Interviewer: The target is the HicB-like antitoxin of toxin-antitoxin system domain-containing protein from Desulfovibrionaceae.

Target sequence: MQYIALFEREKNGYSVGFPDFPDCTTFGENLDEAVDQAHEALALFLEFFLEAGNEMPEPTGKKELMAQPEHKEKKAINIVVAGDGSDFEDFEVTMHSHLLVRIEKYCRQYGVSPADFFAVASREAIKMDIFSD

Starting minibinder: MSAKERILKFLLMLLIAAMESGNLRALRRVKKLMKRVGKNPEFRREPEKFIKIAEEFLKENSQ

Here is the predicted structure of the unmutated complex.
Amino acid sequence: MQYIALFEREKNGYSVGFPDFPDCTTFGENLDEAVDQAHEALALFLEFFLEAGNEMPEPTGKKELMAQPEHKEKKAINIVVAGDGSDFEDFEVTMHSHLLVRIEKYCRQYGVSPADFFAVASREAIKMDIFSD
Amino acid sequence: MSAKERILKFLLMLLIAAMESGNLRALRRVKKLMKRVGKNPEFRREPEKFIKIAEEFLKENSQ
């Protein structure tokens, strides 16, 4: 499922709103961070929104939203909600400190988050069945 | 209401919902989101206003 997030430039970043979920909002200091925050904010909001017994609204289209004058100066981005009830989950790992430093350095070099790095690396390791004999 | 006040109110709403549900995973995620938003200079410039908004919101939602 996809819902439009509207990004408004502020002095020190972007404020984020969801027209289909007026109470859902967040902030990031640049657009990339604001998009990441939009995904997390929406996922958390929807968890409680659905738990409260609410139904998912029909997504409002970009053309309809941008036709409204109050949205004209905003940037519209589709935010993908995790599929059929897939949730993000936090867990803690312990690793050797020098490995973590190497991972963080690599991530900065390519402009990716450590979370994205672990996701990609894990999918590849599973796909390759790296522990098979 | 300013963008900052709306964001604070939203974060407090999520925190209350996570606490009331007893969902520890959601509580950890909300705390993480609040920490990331709170690192932004836009939210650190007026701590007294931030605290006042939080106190008013919690007073309105206390049971």
């Amino acid at each position: 499922m996809q819902y439009i997030a509207l990004f408004e430039r502020e002095k020190n970043g972007y404020s984020v709103g969801f027209p289909d979920f007026p109470d859902c909002t967040t902030f990031g200091e640049n657009l990339d961070e604001a998009v990441d925050q939009a995904h997390e904010a929406l996922a958390l909001f929807l968890e409680f929104f659905l738990e409260a017994g609410n139904e998912m609204p029909e997504p409002t289209g970009k053309k309809e939203l941008m036709a409204q004058p109050e949205h004209k100066e905003k940037k519209a981005i589709n935010i993908v909600v995790a599929g059929d009830g897939s949730d993000f989950e936090d867990f803690e790992v312990t690793m050797h400190s020098h490995l973590l430093v190497r991972i963080e350095k690599y991530c900065r070099q390519y402009g990716v988050s450590p979370a994205d790095f672990f996701a990609v690396a894990s999918r590849e390791a599973i796909k390759m069945d790296i522990f098979s004999d | 209401m300013s963008a900052k006040e709306r964001i604070l109110k939203f974060l407090l709403m999520l925190l209350i919902a996570a606490m009331e549900s007893g969902n520890l995973r959601a509580l950890r995620r909300v705390k993480k989101l609040m920490k990331r938003v709170g690192k932004n200079p836009e939210f650190r410039r007026e701590p007294e206003k931030f605290i006042k908004i939080a106190e008013e919101f919690l007073k309105e939602n206390s049971q």

Designer: Every structure and binding outcome here comes from computation, not experiment.

Interviewer: Are the binder mutations Val30Thr, Leu33Met and Lys39Arg predicted to strengthen or weaken binding?

Designer: Predicted to strengthen it, so this becomes the template. All three sit in helix 2. Met33 keeps leucine's contact with the target's Ala41 and also reaches Glu40. Arg39 forms salt bridges with the target's Glu29 and Glu33, where lysine had no lasting partner. Thr30 loses most of valine's contact with the target's Leu44, while binder Leu14 gains target Phe48. No single mutation can take the credit.

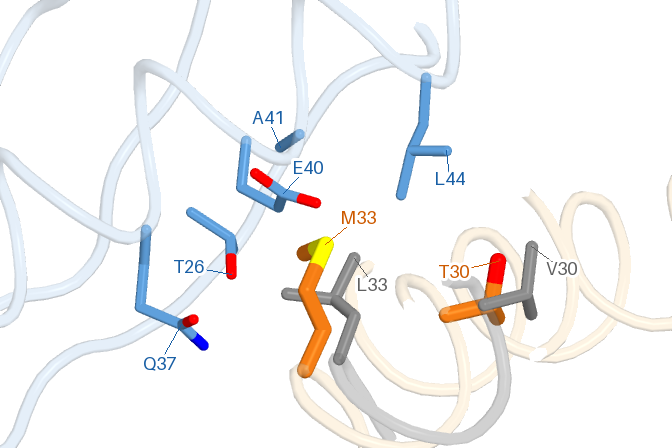
Leu33Met and Val30Thr near target Glu40, Ala41 and Leu44, with old side chains gray, new ones orange and target residues blue. Here and below, any dashes link polar atoms that lie close in one sampled model; the text follows the consensus of the predictions, so the two can differ.

Interviewer: What's the binding outcome of Ala26Asn with Arg36Tyr?

Designer: A large predicted reduction, with no reliable placement on the target. In the template's helix 2, Ala26 rests against target Phe48 and Arg36 against target Gln37. A polar amide may suit that aromatic contact poorly, or losing arginine's charge may hurt on this acidic surface.

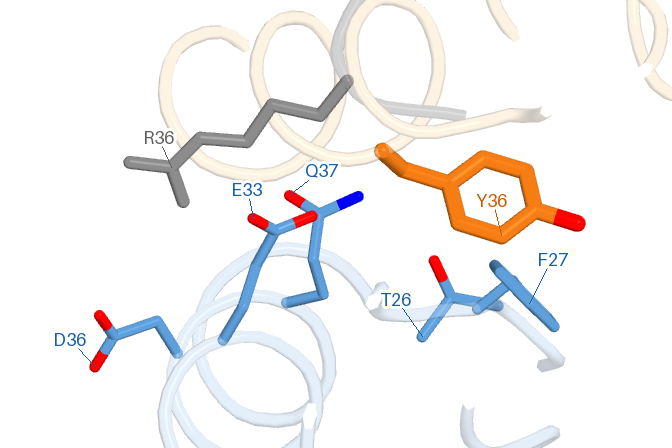
Arg36Tyr, overlaid on the template's pose, near target Glu33, Asp36 and Gln37.

Interviewer: Is Ser21Asn with Met33Glu worth synthesizing for tighter binding?

Designer: No, it is predicted to bind far worse, and its position is uncertain. Ser21, in helix 1, only grazes target Phe48. Met33 lies against target Glu40 and Ala41, so glutamate there plausibly brings like charges together, though the two mutations aren't separated.

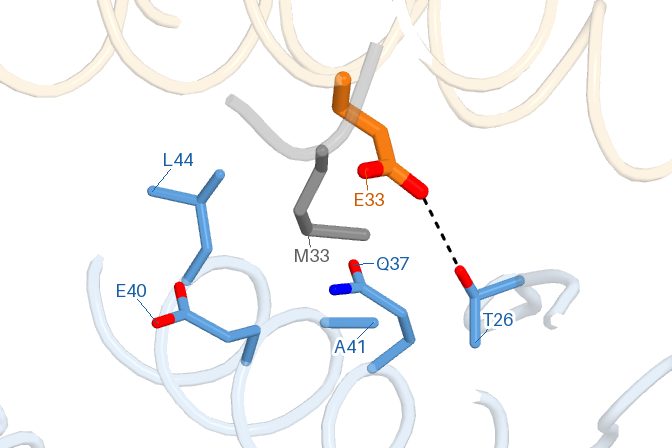
Met33Glu near target Gln37, Glu40 and Ala41.

Interviewer: How should Ser21Ala, Met33Trp and Val37Ile together rank against the template?

Designer: Far below it in predicted binding, without a dependable pose. Ser21 and helix 2's Val37 make only slight contacts, the latter with target Thr26, Phe27 and Gln37. Tryptophan may be too bulky where methionine fits against the target's helix.

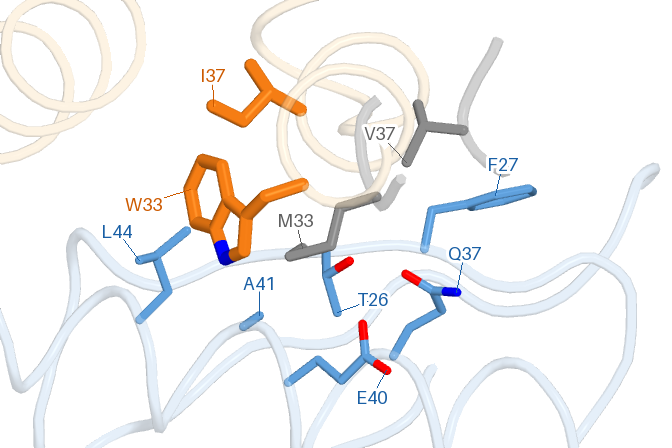
Met33Trp and Val37Ile near target Phe27, Gln37, Glu40 and Ala41.

Interviewer: Consider Arg39His. Does it raise, lower or preserve binding?

Designer: It roughly preserves predicted binding, and the template stays. The shorter, mostly neutral histidine loses the salt bridges to target Glu29 and Glu33. Binder Arg36 now pairs with that Glu33, which may compensate.

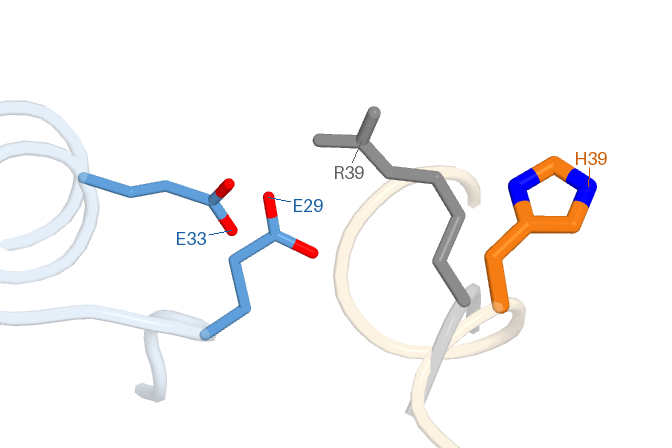
Arg39His near target Glu29 and Glu33.

Interviewer: Do Asn23Tyr, Ala26Gly and Val37Glu strengthen or weaken binding?

Designer: They are predicted to weaken it greatly, leaving the binding arrangement unresolved. Each has a possible cost. Loop residue Asn23 had a hydrogen bond to target Glu47, glycine removes the methyl group touching target Phe48, and Glu37 adds negative charge facing an acidic protein.

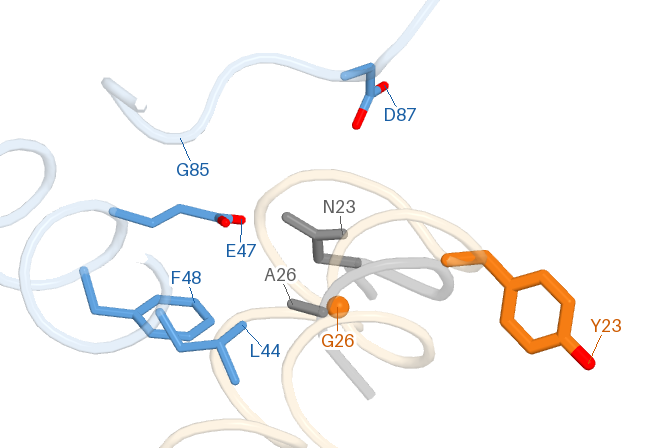
Asn23Tyr and Ala26Gly, overlaid on the template's pose, near target Leu44, Glu47 and Phe48.

Interviewer: What comes of Phe10Met with Leu14Trp?

Designer: A steep drop in predicted binding, with no convincing complex. Both are in helix 1. Phe10 covers target Asp23, Cys24, Thr25, Ala41 and Phe45, while Leu14 meets target Leu44 and Phe48. Methionine lacks the broad ring, and tryptophan may crowd its neighbors.

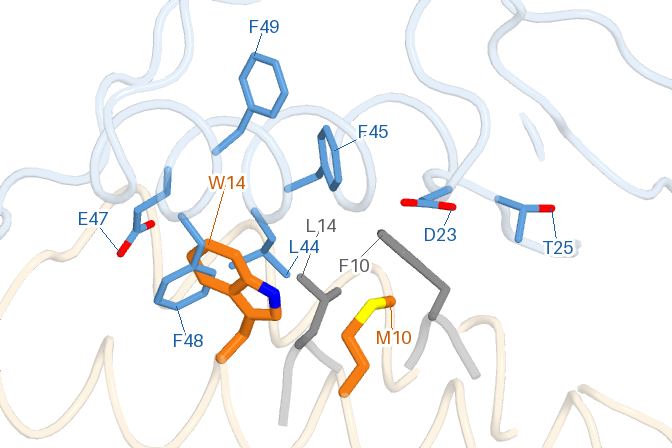
Phe10Met and Leu14Trp, overlaid on the template's pose, near target Thr25, Leu44, Phe45 and Phe48.

Interviewer: Would Arg6Leu be worth making?

Designer: No, predicted binding is much worse and the pose is unreliable. Arg6, in helix 1, only brushes target Thr25, so its contacts don't explain this. Its positive charge may help attract the acidic target.

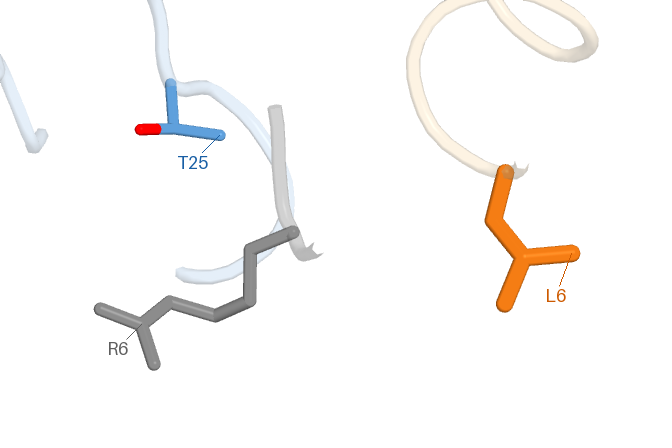
Arg6Leu, overlaid on the template's pose, near target Thr25.

Interviewer: Where does Arg29Lys rank?

Designer: Below the template in predicted binding. From helix 2, Arg29 lies along target Leu44 and Glu40 and forms a salt bridge with the glutamate. Lysine keeps only the Leu44 contact. The charge is unchanged, so arginine's reach and broad hydrogen-bonding tip probably matter.

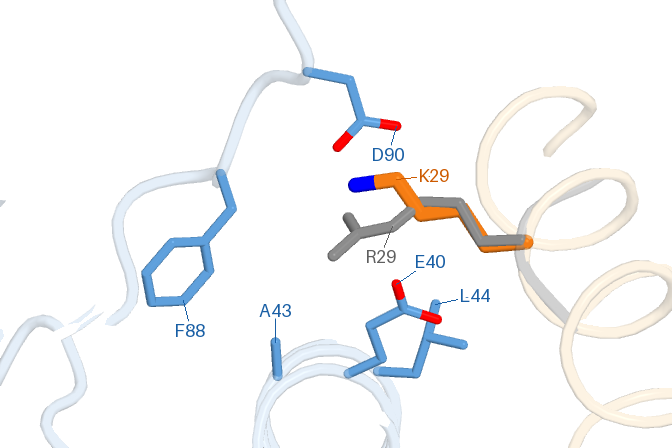
Arg29Lys near target Glu40, Ala43 and Leu44.

Interviewer: Does Ala26Phe raise, lower or preserve binding?

Designer: It sharply lowers predicted binding, and the binder has no clear placement. Alanine already touches target Phe48, so a second ring probably has no room. The earlier asparagine and glycine variants also fit a preference for alanine, though both carried other mutations.

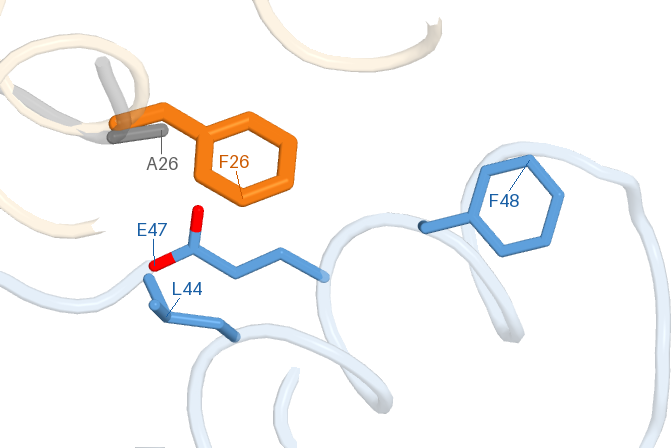
Ala26Phe near target Leu44, Glu47 and Phe48.

Interviewer: Is Phe10Leu expected to strengthen or weaken binding?

Designer: To weaken it greatly, with the modelled pose in doubt. Leucine is still hydrophobic, but probably cannot fill the space from target Asp23 and Thr25 across to Phe45 as the flat ring does.

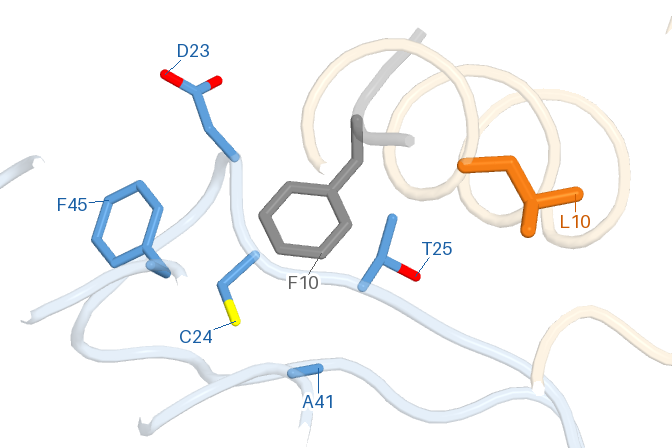
Phe10Leu, overlaid on the template's pose, near target Asp23, Cys24, Thr25, Ala41 and Phe45.

Interviewer: What's the outcome of Val37Ile with Glu42Gln?

Designer: A large predicted improvement, making this the new template. Ile37 keeps valine's light contacts with target Thr26, Phe27 and Gln37. In helix 3, Glu42 touched and hydrogen-bonded to target Asn12, whereas Gln42 hydrogen-bonds to target Glu10 and rests on Phe27. A neutral amide can donate a hydrogen bond to a carboxylate that glutamate would repel. That is a plausible explanation, but isoleucine may contribute too. Its presence here also suggests it wasn't the main problem in the Met33Trp round.

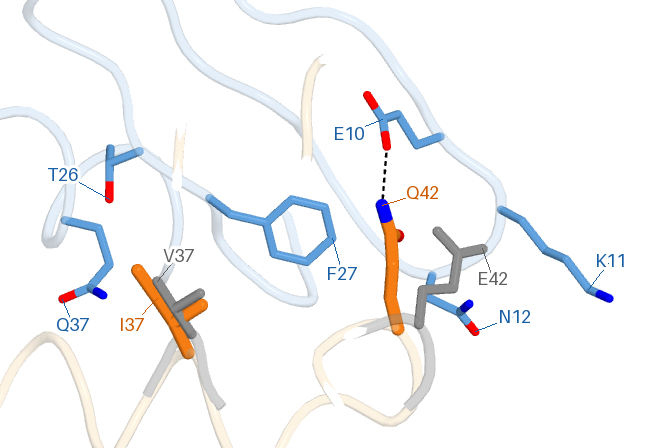
Glu42Gln and Val37Ile near target Glu10, Asn12, Phe27 and Gln37.

Interviewer: Is the combination of Arg39Lys, Gln42Glu and Phe50Asn worth synthesizing?

Designer: No, it is predicted to bind worse. Glu42 keeps the contact with target Phe27, but its hydrogen bond shifts from target Glu10 back to Asn12. Lys39 loses arginine's now faint contact with target Glu33, and binder Arg45 ends up near the like-charged target Lys11. Neither residue at position 50, in helix 3, holds a target contact. This fits a preference for Gln42 without isolating it.

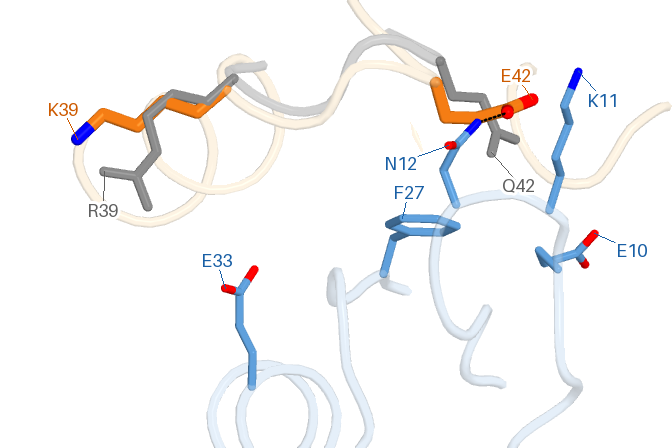
Gln42Glu and Arg39Lys near target Glu10, Asn12, Phe27 and Glu33.

Interviewer: How does Ala18Arg rank against the template?

Designer: Far below it in the predictions, with no trustworthy docking. Ala18, in helix 1, just reaches target Phe48. A long, charged side chain probably fits badly beside that hydrophobic patch, even on an acidic target.

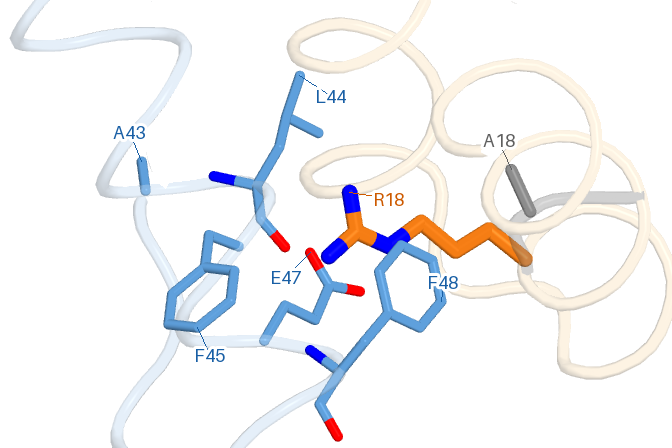
Ala18Arg, overlaid on the template's pose, near target Leu44, Glu47 and Phe48.

Interviewer: Consider Ile7Phe, Ser21Leu and Met33Tyr. What happens to binding?

Designer: Predicted binding falls a long way, and the complex is ill-defined. Helix 1's Ile7 lies along the target strand at Thr25, Thr26 and Phe27. Ser21 skims target Phe48, and Met33 meets target Glu40 and Ala41. All three replacements add bulk, so crowding is plausible, but I can't say where.

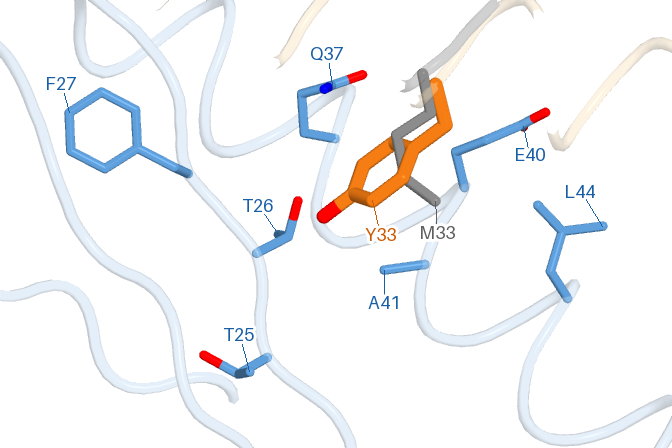
Met33Tyr, overlaid on the template's pose, near target Gln37, Glu40 and Ala41.

Interviewer: Does Glu48Gln strengthen or weaken binding?

Designer: It is predicted to strengthen it, and joins the template. Neither side chain at this helix 3 position makes a lasting target contact, so contacts offer no explanation. Removing a negative charge may ease long-range repulsion from the acidic target.

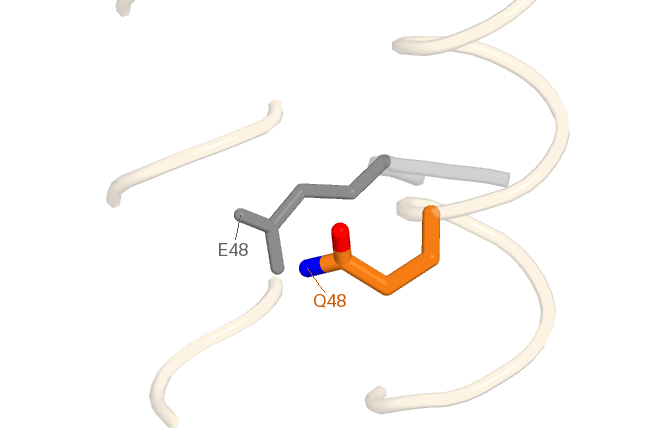
Glu48Gln, with no target residue close enough to be drawn.

Interviewer: What's the outcome of Phe10Ser, Gly22Tyr and Arg36Thr?

Designer: A large predicted reduction, with no settled binding mode. Small, polar serine gives up the ring that spans target Thr25, Ala41 and Phe45, and threonine replaces the arginine lying on target Gln37. Gly22 has no regular target contact, but may help its loop turn. Phe10Leu alone did badly, so I suspect position 10, though all three could contribute.

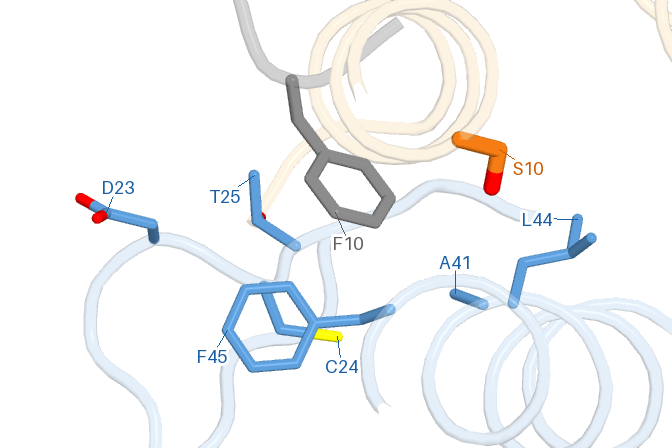
Phe10Ser, overlaid on the template's pose, near target Cys24, Thr25, Ala41 and Phe45.

Interviewer: Which design comes out best overall?

Designer: The template carrying Val30Thr, Leu33Met, Val37Ile, Lys39Arg, Glu42Gln and Glu48Gln. Its predicted binding is far better than the starting design's, and its interface is modelled with confidence.

Final sequence: MSAKERILKFLLMLLIAAMESGNLRALRRTKKMMKRIGRNPQFRREPQKFIKIAEEFLKENSQ

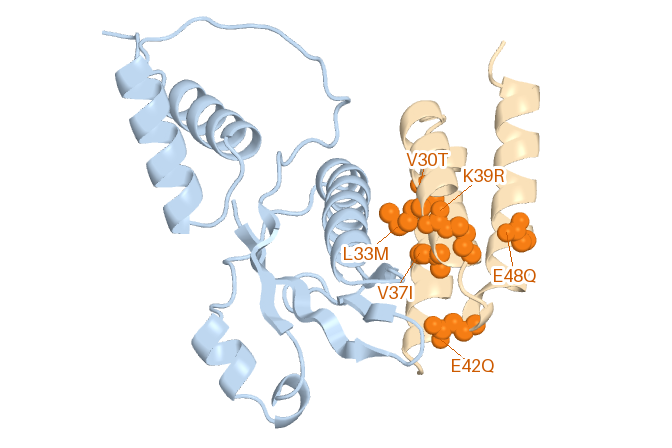
The final complex, with the target pale blue, the binder pale orange and the side chains that differ from the start as orange spheres.

Interviewer: So what does this target want from a binder?

Designer: The predictions favor a closely fitted hydrophobic center. Binder Phe10 appears to need its ring, reaching from target Asp23 to Phe45. Ile7 and Phe43 meet target Phe27, while Met13, Leu14 and Ala17 cover target Leu44, Phe45 and Phe48. Small alanines suit binder positions 18 and 26 beside that Phe48, and flexible methionine suits position 33 against target Glu40 and Ala41.

Around that center, they favor positive or neutral polar side chains facing the target's acids. Binder Arg29 pairs with target Glu40, where lysine does less well, and Asn23 and Arg25 engage target Glu47. Arg36 rests on target Gln37, and Arg6 is worth keeping despite its slight contact. Arg39 pairs with target Glu33 but seems replaceable by histidine. Glutamine is favored over glutamate at binder position 48 and probably at 42, although the final model retains only Gln42's contact with target Phe27.

The predictions argue against shrinking Phe10 or enlarging Ala18 or Ala26. Less certainly, since those mutations came in groups, they discourage aromatic rings at position 33 and new negative charges facing the target.